# Changing an antibody Fv against arsenate reductase, round by round

The target is arsenate reductase from Mortierellaceae.

Target sequence: MKPPMITIYHNPRSAVSREALRLLKQASTHQVFRVDLVQNITESPTAAQVTAICGYLGKGVPERGARMLLVPEARMAHTVAQAIEAIQADPTFLKKPLLVNWVQSRAVIADPPYIVKDFVKGVGLKAGNQ

Starting Fv, with heavy (HC) and light (LC) chains each numbered sequentially: VH: EVKLEESGGGLVQPGGSLKLSCAASGFTYPPITMSWVRQTPDKRLELVAATYVIFDTTYYPDSVKGRFTISRDRAKNTLYLQMSSLKSEDTAMYYCTRDVRRGYEFTTYWGQGTLVTVSA VL: DIVMTQSQKFMSTSVGDRVTVTCKASQNVDDSVAWYQQKPGQSPKGLIYSATKRESGVPDRFIGSGSGTDFTLTISNVQSGDLAEYFCQQYYTDNVTFGAGTKLELK

In silico complex, binder last:
């Protein structure tokens, strides 16, 4: 069995994002999960992934998730389709640091960075029932 | 060097029309939003029109909806504001703005403004 | 419409001082707030976006803070060139709205 994985969309130039990544990597050494690091400025989630993340962030209200997923400067985007179009036109519209657990269908914007600690609770802890 | 330069302002009677222009030069990145913002004689700022370049959509506040039209000529890199049915309360300095994102940096540029005076 | 209230129209200060300009939104606007500087006879200039982020070329002494409804622009070590009018703006909705401005003057 492979360890569970958490994806982080990371901005290396942001102190908040660097601290979030540090906390995530620290937790991964104690809780045995993998970190999928996305840090290339031109790399963005696919349209299907954006749709899923909006659902996760909005907790069943995808348009709320779309607003949470985008930087405030993308105020013109009101729908999931517009969020997809914005991120495809400019990947830096994606608000970072973004954490996604695809298996658990959870996502969070880790700002402030301490949100990482709550997000990783119970992920990849050593199993006593092996 | 980046520059926004408005023109087309002037004195006009109530009920009249004007077309404002905003020529952009020196920009290497496309805009994400362009707008017209006016400053009334009491120094208050208010939006009068916006265009969202990615979606090719527009927004107008109720005070000007149906009277003002924002448009652009991509080839000339020029933003326009067609104003009709002008009222005395439309008297203001009209600025064009251009929001530009380069990587994670965001900048709003303002032109120098063009004065519109609506008086009988 | 979301009303942006700058309760102080004028503030007196001296070069080297620290001054705080306040702005209150009539409802939650998250971090969708910008600050602009306008010097006499000039057009507005962007200073802060996303409540806390400085535009490129803006000196570190300009500090934006706040979220939700309560926002501040703090200017540390005030310079003579900072004597201007300061406007907050919300862009949480398509109908962006501005505060009425706070003019920073020498004592």
């Amino acid at each position: 069995m492979k360890p569970p994985m958490i994806t982080i969309y990371h901005n290396p130039r942001s102190a908040v994002s660097r601290e979030a990544l540090r906390l995530l990597k620290q937790a991964s050494t104690h809780q045995v999960f993998r970190v999928d690091l996305v840090q290339n400025i031109t790399e963005s989630p696919t349209a299907a992934q954006v749709t899923a993340i909006c659902g996760y962030l909005g907790k069943g209200v995808p348009e709320r998730g779309a607003r949470m997923l985008l930087v405030p400067e993308a105020r013109m985007a009101h729908t999931v389709a517009q969020a997809i179009e914005a991120i495809q036109a400019d990947p830096t519209f994606l608000k970072k640091p973004l954490l996604v657990n695809w298996v658990q269908s959870r996502a969070v914007i880790a700002d402030p960075p301490y949100i990482v600690k709550d997000f990783v609770k119970g992920v990849g802890l050593k199993a006593g029932n092996q | 060097e980046v520059k926004l330069e408005e023109s087309g302002g002037g004195l006009v009677q109530p009920g009249g029309s004007l077309k404002l222009s905003c020529a952009a030069s020196g920009f290497t990145y496309p805009p994400i939003t362009m707008s017209w913002v006016r400053q009334t004689p009491d120094k208050r700022l208010e939006l009068v029109a916006a265009t969202y370049v990615i979606f090719d959509t527009t927004y107008y506040p109720d005070s000007v909806k149906g009277r003002f039209t924002i448009s652009r000529d991509r080839a000339k890199n020029t933003l326009y504001l067609q104003m009709s049915s002008l009222k005395s309360e439309d008297t203001a300095m009209y600025y064009c703005t251009r929001d530009v994102r380069r990587g994670y940096e965001f900048t709003t540029y303002w032109g120098q403004g063009t004065l519109v005076t609506v008086s009988a | 419409d979301i009303v942006m209230t700058q309760s102080q129209k004028f503030m007196s200060t001296s070069v080297g001082d620290r001054v705080t300009v306040t702005c209150k939104a009539s409802q939650n606007v998250d971090d969708s707030v910008a600050w602009y500087q306008q010097k006499p006879g000039q057009s507005p200039k962007g200073l802060i976006y996303s409540a806390t982020k400085r535009e490129s070329g803006v000196p570190d002494r300009f500090i934006g803070s706040g979220s939700g409804t309560d926002f501040t622009l703090t200017i540390s070590n005030v310079q003579s060139g900072d004597l201007a009018e300061y406007f907050c703006q919300q862009y949480y909705t398509d109908n962006v709205t501005f505060g009425a401005g706070t003019k920073l003057e020498l004592k």

All structures and binding effects here are computed, and none has been tested by experiment.

## Round 1: LC T93Q

LC T93Q, in CDR-L3, gives a comparable predicted binder. The threonine only grazes target R75, and the glutamine finds no lasting partner. Exchanging polar side chains this far out on the rim seems to matter little, and the starting Fv remains the working design.

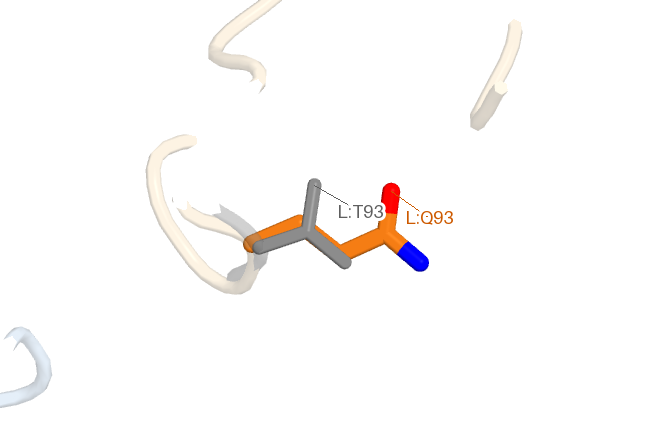
LC T93Q is shown with the old side chain in gray and the new in orange; target residues, blue in other close-ups, are too distant to appear. In every panel, a dashed line is a polar contact in that particular model; a bond that most other predictions lack is treated as absent in the text.

## Round 2: HC T33I and LC Y49L

Pairing HC T33I in CDR-H1 with the framework change LC Y49L makes a far poorer predicted binder. Beforehand, HC T33 brushes target R75 and M76, while LC Y49 rests against target E73 in the same loop. Afterward, the antibody cannot be placed reliably on the target, so there are no new contacts to interpret. Both changes replace a hydroxyl-bearing side chain with an aliphatic one, but their effects cannot be separated here. Neither is kept.

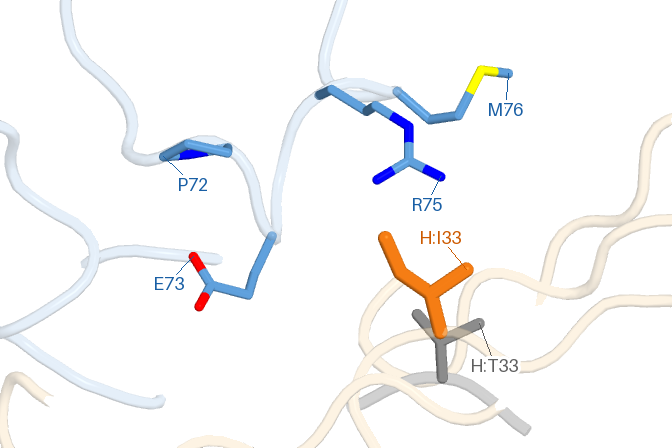
HC T33I is shown with target P72, E73, R75 and M76.

## Round 3: HC Y52L

With HC Y52L in CDR-H2, the Fv is a much poorer predicted binder. The tyrosine lies against target M76, a familiar pairing of an aromatic ring with methionine. Leucine is also hydrophobic, yet it yields no dependable model of the complex. Its branched shape may fit badly where a flat ring sits well, though there are no contacts to confirm this. The working design keeps tyrosine.

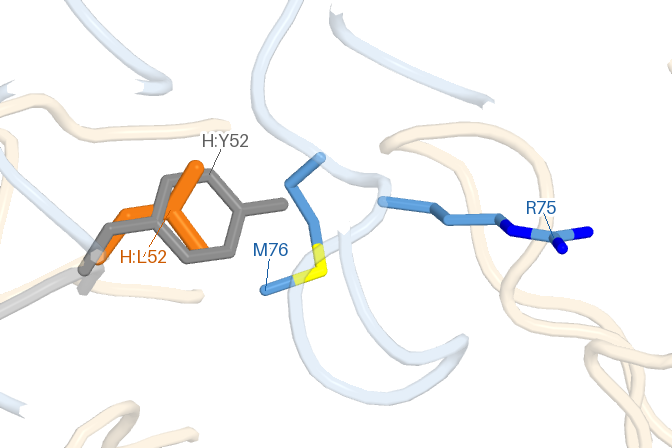
HC Y52L appears beside target R75 and M76.

## Round 4: HC F106S

HC F106S, in CDR-H3, produces a better predicted binder. Phenylalanine presses a nonpolar ring against the acidic target E73, whereas serine hardly reaches it. Two polar contacts appear elsewhere: LC Y91 hydrogen-bonds to target E73, and HC R101 adds a salt bridge to target D90.

Removing the ring plausibly leaves room for polar partners to settle around the glutamate, which would explain how giving up a contact can help. HC S106 enters the working design.

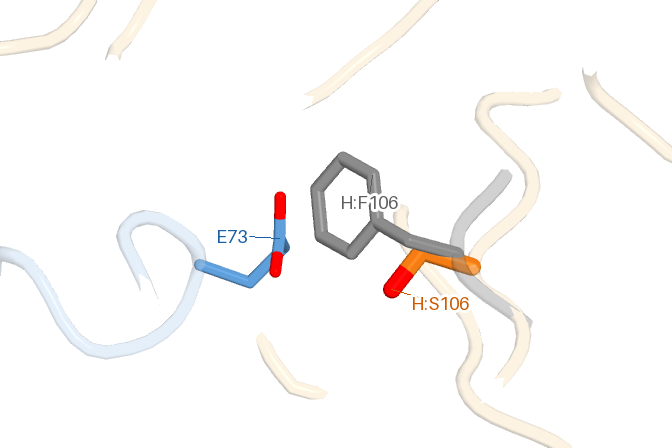
HC F106S is drawn next to target E73.

## Round 5: LC S50Y

A far poorer predicted binder results from LC S50Y in CDR-L2. Serine hydrogen-bonds to target E73. Tyrosine does too, and it also leans on target P72 and E73. HC S106 gains a hydrogen bond to target E73, while target R75 picks up a salt bridge from LC D30 and a hydrogen bond from LC S32.

However, target E73 loses its contact with LC Y49 and its hydrogen bond with LC Y91, and HC F55 parts from target E85. The bulky ring may shift the interface into an arrangement whose new contacts do not repay the lost ones. Serine stays.

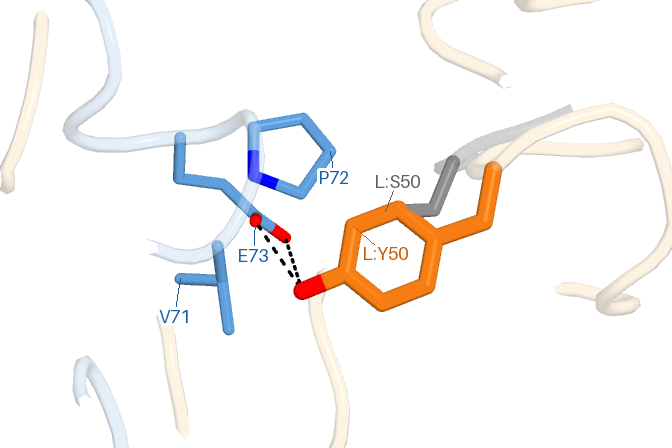
LC S50Y is shown with target V71, P72 and E73.

## Round 6: HC Y52M

HC Y52M makes the Fv a poorer predicted binder. Methionine preserves the tyrosine's contact with target M76 and also reaches target A74, while HC R101 settles against target T92. These contacts do not explain the decline, and the change is dropped.

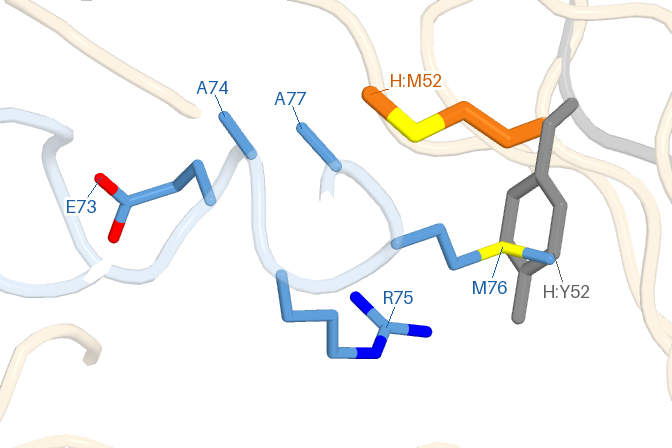
HC Y52M appears alongside target residues E73 through A77.

## Round 7: HC D99Y and LC Y92L

Together, HC D99Y in CDR-H3 and LC Y92L in CDR-L3 give a much poorer predicted binder. HC D99 sits just within reach of target R75, and its replacement removes that complementary charge while setting a ring against target E73. LC Y92 lies along target R67 and hydrogen-bonds to it through its own backbone. Leucine loses both interactions and merely skims target R75. Either crowding the glutamate or releasing target R67 could be costly, and both changes are discarded.

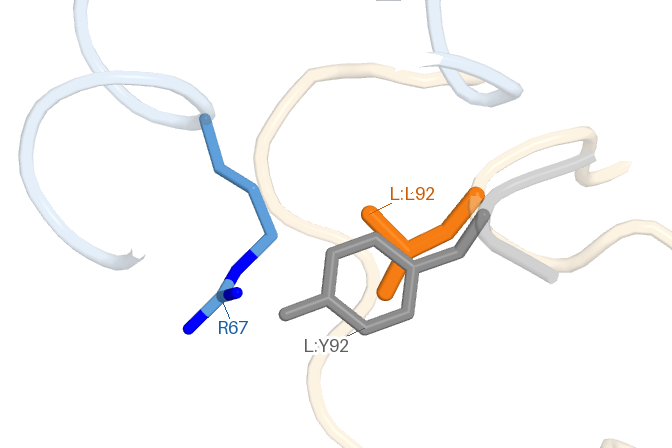
LC Y92L is drawn with target R67.

## Round 8: HC R101K

The CDR-H3 change HC R101K yields a poorer predicted binder. Arginine forms salt bridges with target E73 and D90, hydrogen-bonds to the side chain and backbone of target T92, and touches target F93. Lysine retains all of this except the bridge to target E73, which also loses its hydrogen bond from LC Y91.

Added packing by HC I32, HC S106 and LC S50 does not compensate. Positive charge alone appears insufficient, perhaps because arginine's broad guanidinium group can span partners that lysine's single amine cannot. Arginine is retained.

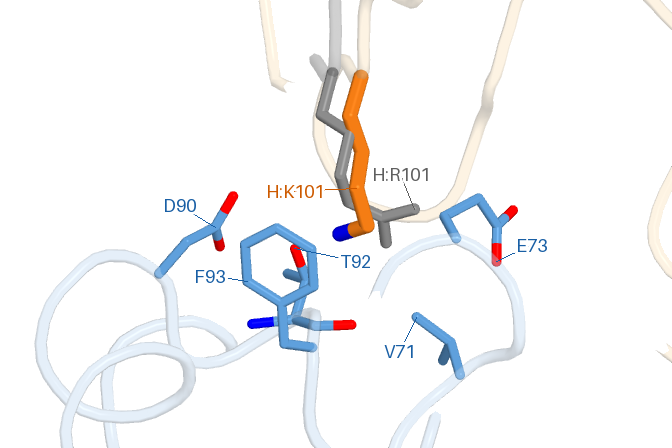
HC R101K is shown among target V71, E73, D90, T92 and F93.

## Round 9: HC F55V and HC R101F

Combining HC F55V in CDR-H2 with HC R101F leaves a far poorer predicted binder. In the working design, HC F55 fits between target loop residues M76 and A77 and helical residues Q82 and E85, while HC R101 holds its polar network. The variant has no trustworthy bound arrangement. Valine has less reach than phenylalanine, and phenylalanine cannot form arginine's salt bridges, so both changes may contribute. Neither is carried forward.

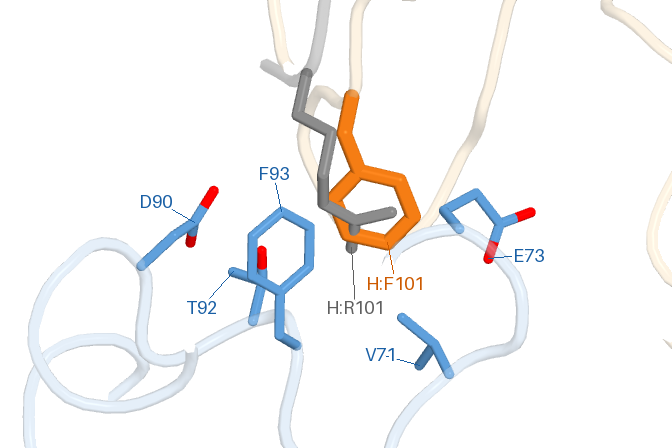
HC R101F appears with target V71, E73, D90, T92 and F93.

## Round 10: HC F55M and HC S106Y

The Fv carrying HC F55M and HC S106Y is a much poorer predicted binder. Methionine keeps the contacts with target M76, Q82 and E85 but trades target A77 for A86. Tyrosine puts a ring back against target E73, which serine leaves nearly untouched. A flexible chain may be a weak substitute for the rigid HC F55 ring, and the tyrosine may undo the benefit of round 4. The working design takes neither.

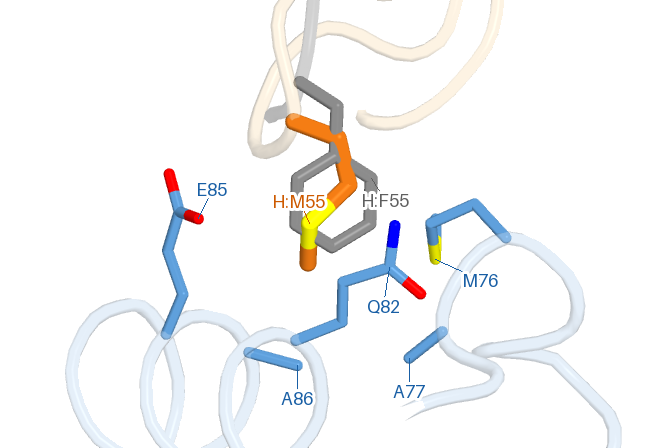
HC F55M is drawn with target M76, A77, Q82, E85 and A86.

## Round 11: LC D31I

LC D31I, in CDR-L1, makes a better predicted binder. Aspartate forms a salt bridge with target K95. Isoleucine gives that up to nestle against target P72, and LC Y91 now also rests on target E73. Exposed salt bridges often contribute little because water competes for both charges, so covering the nonpolar proline ring may be worth more. LC I31 joins the working design.

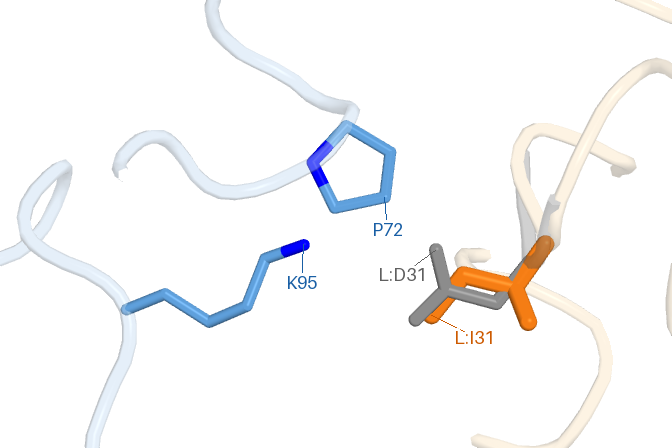
LC D31I is shown with target P72 and K95.

## Round 12: HC T33I and LC I31E

HC T33I with LC I31E gives an about equally good predicted binder. At HC 33, isoleucine turns a glancing contact with target M76 into a close one. At LC 31, glutamate loses the snug fit to target P72 and only brushes that residue and target K95. A gain on one chain may cancel a loss on the other, although both changes could simply be neutral. The working design is unchanged.

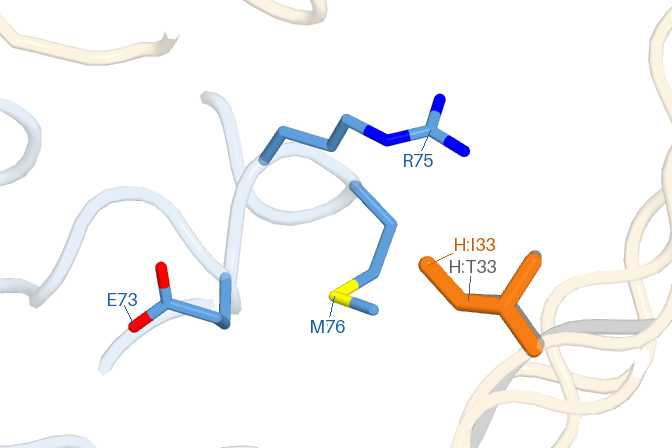
HC T33I appears beside target E73, R75 and M76.

## Round 13: HC S106Y

On its own, HC S106Y gives a poorer predicted binder. Tyrosine again presses on target E73, which serine scarcely contacts, and HC R101 gains packing with target T92. Serine has now outperformed both phenylalanine and tyrosine, suggesting that aromatic bulk is unwelcome here even with a hydroxyl attached. The larger decline in round 10 hints that HC F55M carries its own cost, though the working designs differ. Serine remains.

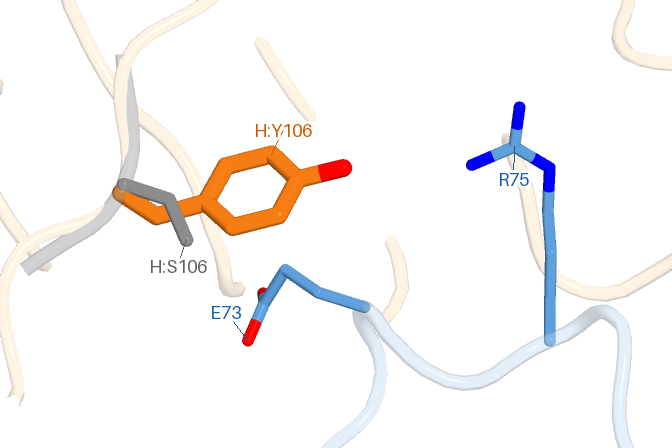
HC S106Y is drawn with target E73 and R75.

## Round 14: HC T33I and HC Y52A

A better predicted binder comes from combining HC T33I with HC Y52A. Isoleucine sits firmly against target R75 and M76, which threonine only grazes, and the small alanine still contacts target M76. Around them, HC A50 meets target M76, HC F55 extends to target A86, and HC D99 forms a salt bridge with target R75. In exchange, HC I54 leaves target F93, HC R101 loses its bridge to target D90, and LC Y91 keeps only its hydrogen bond at target E73.

Alanine may let the target loop seat more closely than tyrosine, leucine or methionine allows, with isoleucine supplying a hydrophobic wall. Neither change is tested alone, so the credit belongs to the pair, and both enter the working design.

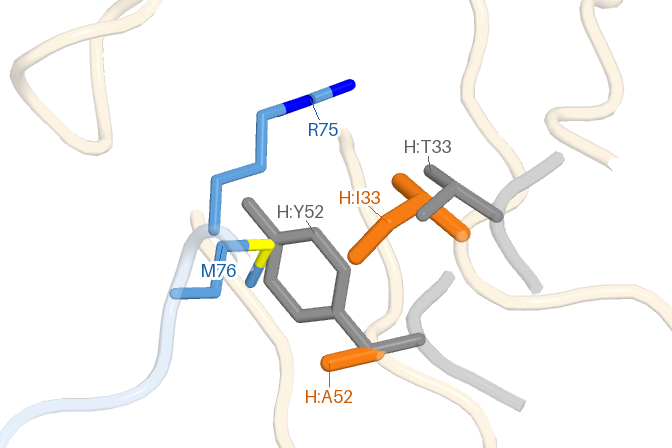
HC T33I and HC Y52A are shown with target R75 and M76.

## Round 15: HC I33Y

After HC I33Y, the Fv is a similar predicted binder. Like isoleucine, tyrosine lies against target R75 and M76. HC A50 loses touch with target M76, and HC I54 shifts from target A89 to F93. The position seems to accommodate a ring without profiting from it, so isoleucine stays.

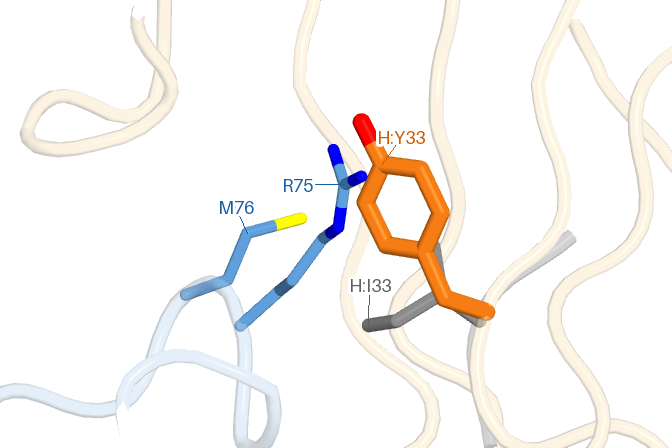
HC I33Y appears next to target R75 and M76.

## Round 16: HC R101L

HC R101L results in a poorer predicted binder. Leucine preserves the contact with target F93 but loses the salt bridge to target E73 and the hydrogen bonds to target T92. HC I54 again moves from target A89 to F93, and LC Y91 regains packing with target E73. Read alongside round 8, this suggests that neither hydrophobic contact nor charge alone replaces arginine, which the working design keeps.

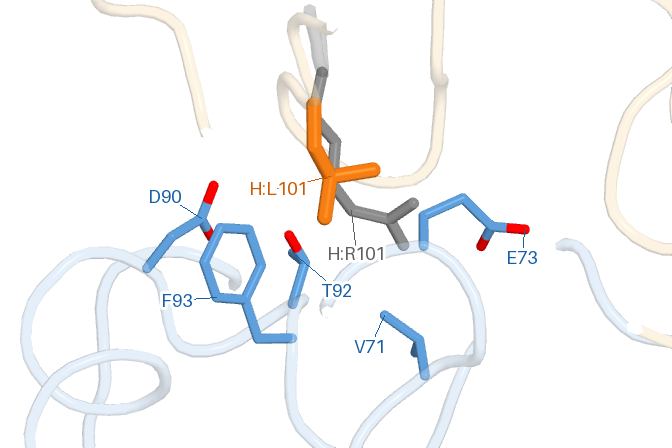
HC R101L is drawn among target V71, E73, D90, T92 and F93.

## The final design

The best design is the working design from round 14, carrying HC T33I, HC Y52A, HC F106S and LC D31I. It is a far better predicted binder than the starting Fv, and its interface is modeled with confidence.

Final sequence: VH: EVKLEESGGGLVQPGGSLKLSCAASGFTYPPIIMSWVRQTPDKRLELVAATAVIFDTTYYPDSVKGRFTISRDRAKNTLYLQMSSLKSEDTAMYYCTRDVRRGYESTTYWGQGTLVTVSA VL: DIVMTQSQKFMSTSVGDRVTVTCKASQNVDISVAWYQQKPGQSPKGLIYSATKRESGVPDRFIGSGSGTDFTLTISNVQSGDLAEYFCQQYYTDNVTFGAGTKLELK

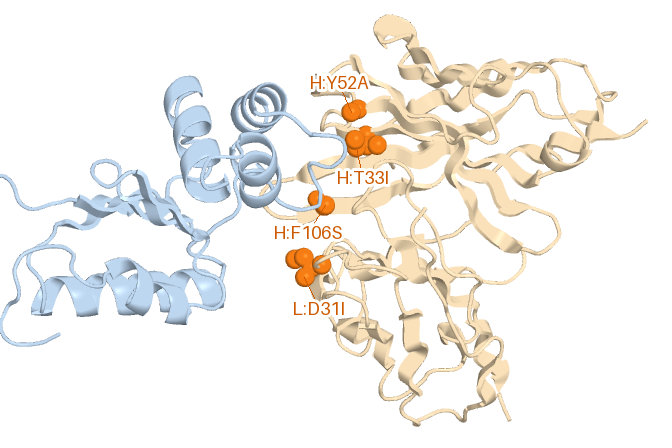
The whole final complex is shown with the target in pale blue, the Fv in pale orange and side chains that differ from the start as orange spheres.

## What this target wants from a binder

The predictions favor a close, largely nonpolar fit around target P72 and M76. That means isoleucine at LC 31, and isoleucine or tyrosine at HC 33 paired with a small alanine at HC 52. Phenylalanine at HC 55 spans this loop and the neighboring helix, though its replacements are only tested alongside other changes.

Around target E73, they favor polar partners with room to reach it: arginine at HC 101, which also engages target T92 and F93, serine at LC 50, and a small residue such as serine at HC 106. Supporting contacts, none tested in isolation, link LC Y49 and Y91 to target E73, HC D99 to target R75, LC Y92 to target R67, and HC Y104 to target N11, I41, T92 and K96.

The predictions argue against aromatic bulk at HC 106 or LC 50, lysine or leucine at HC 101, and leucine or methionine at HC 52, at least while HC 33 is threonine. Here they reward making room for the target loop more consistently than adding bulk against it.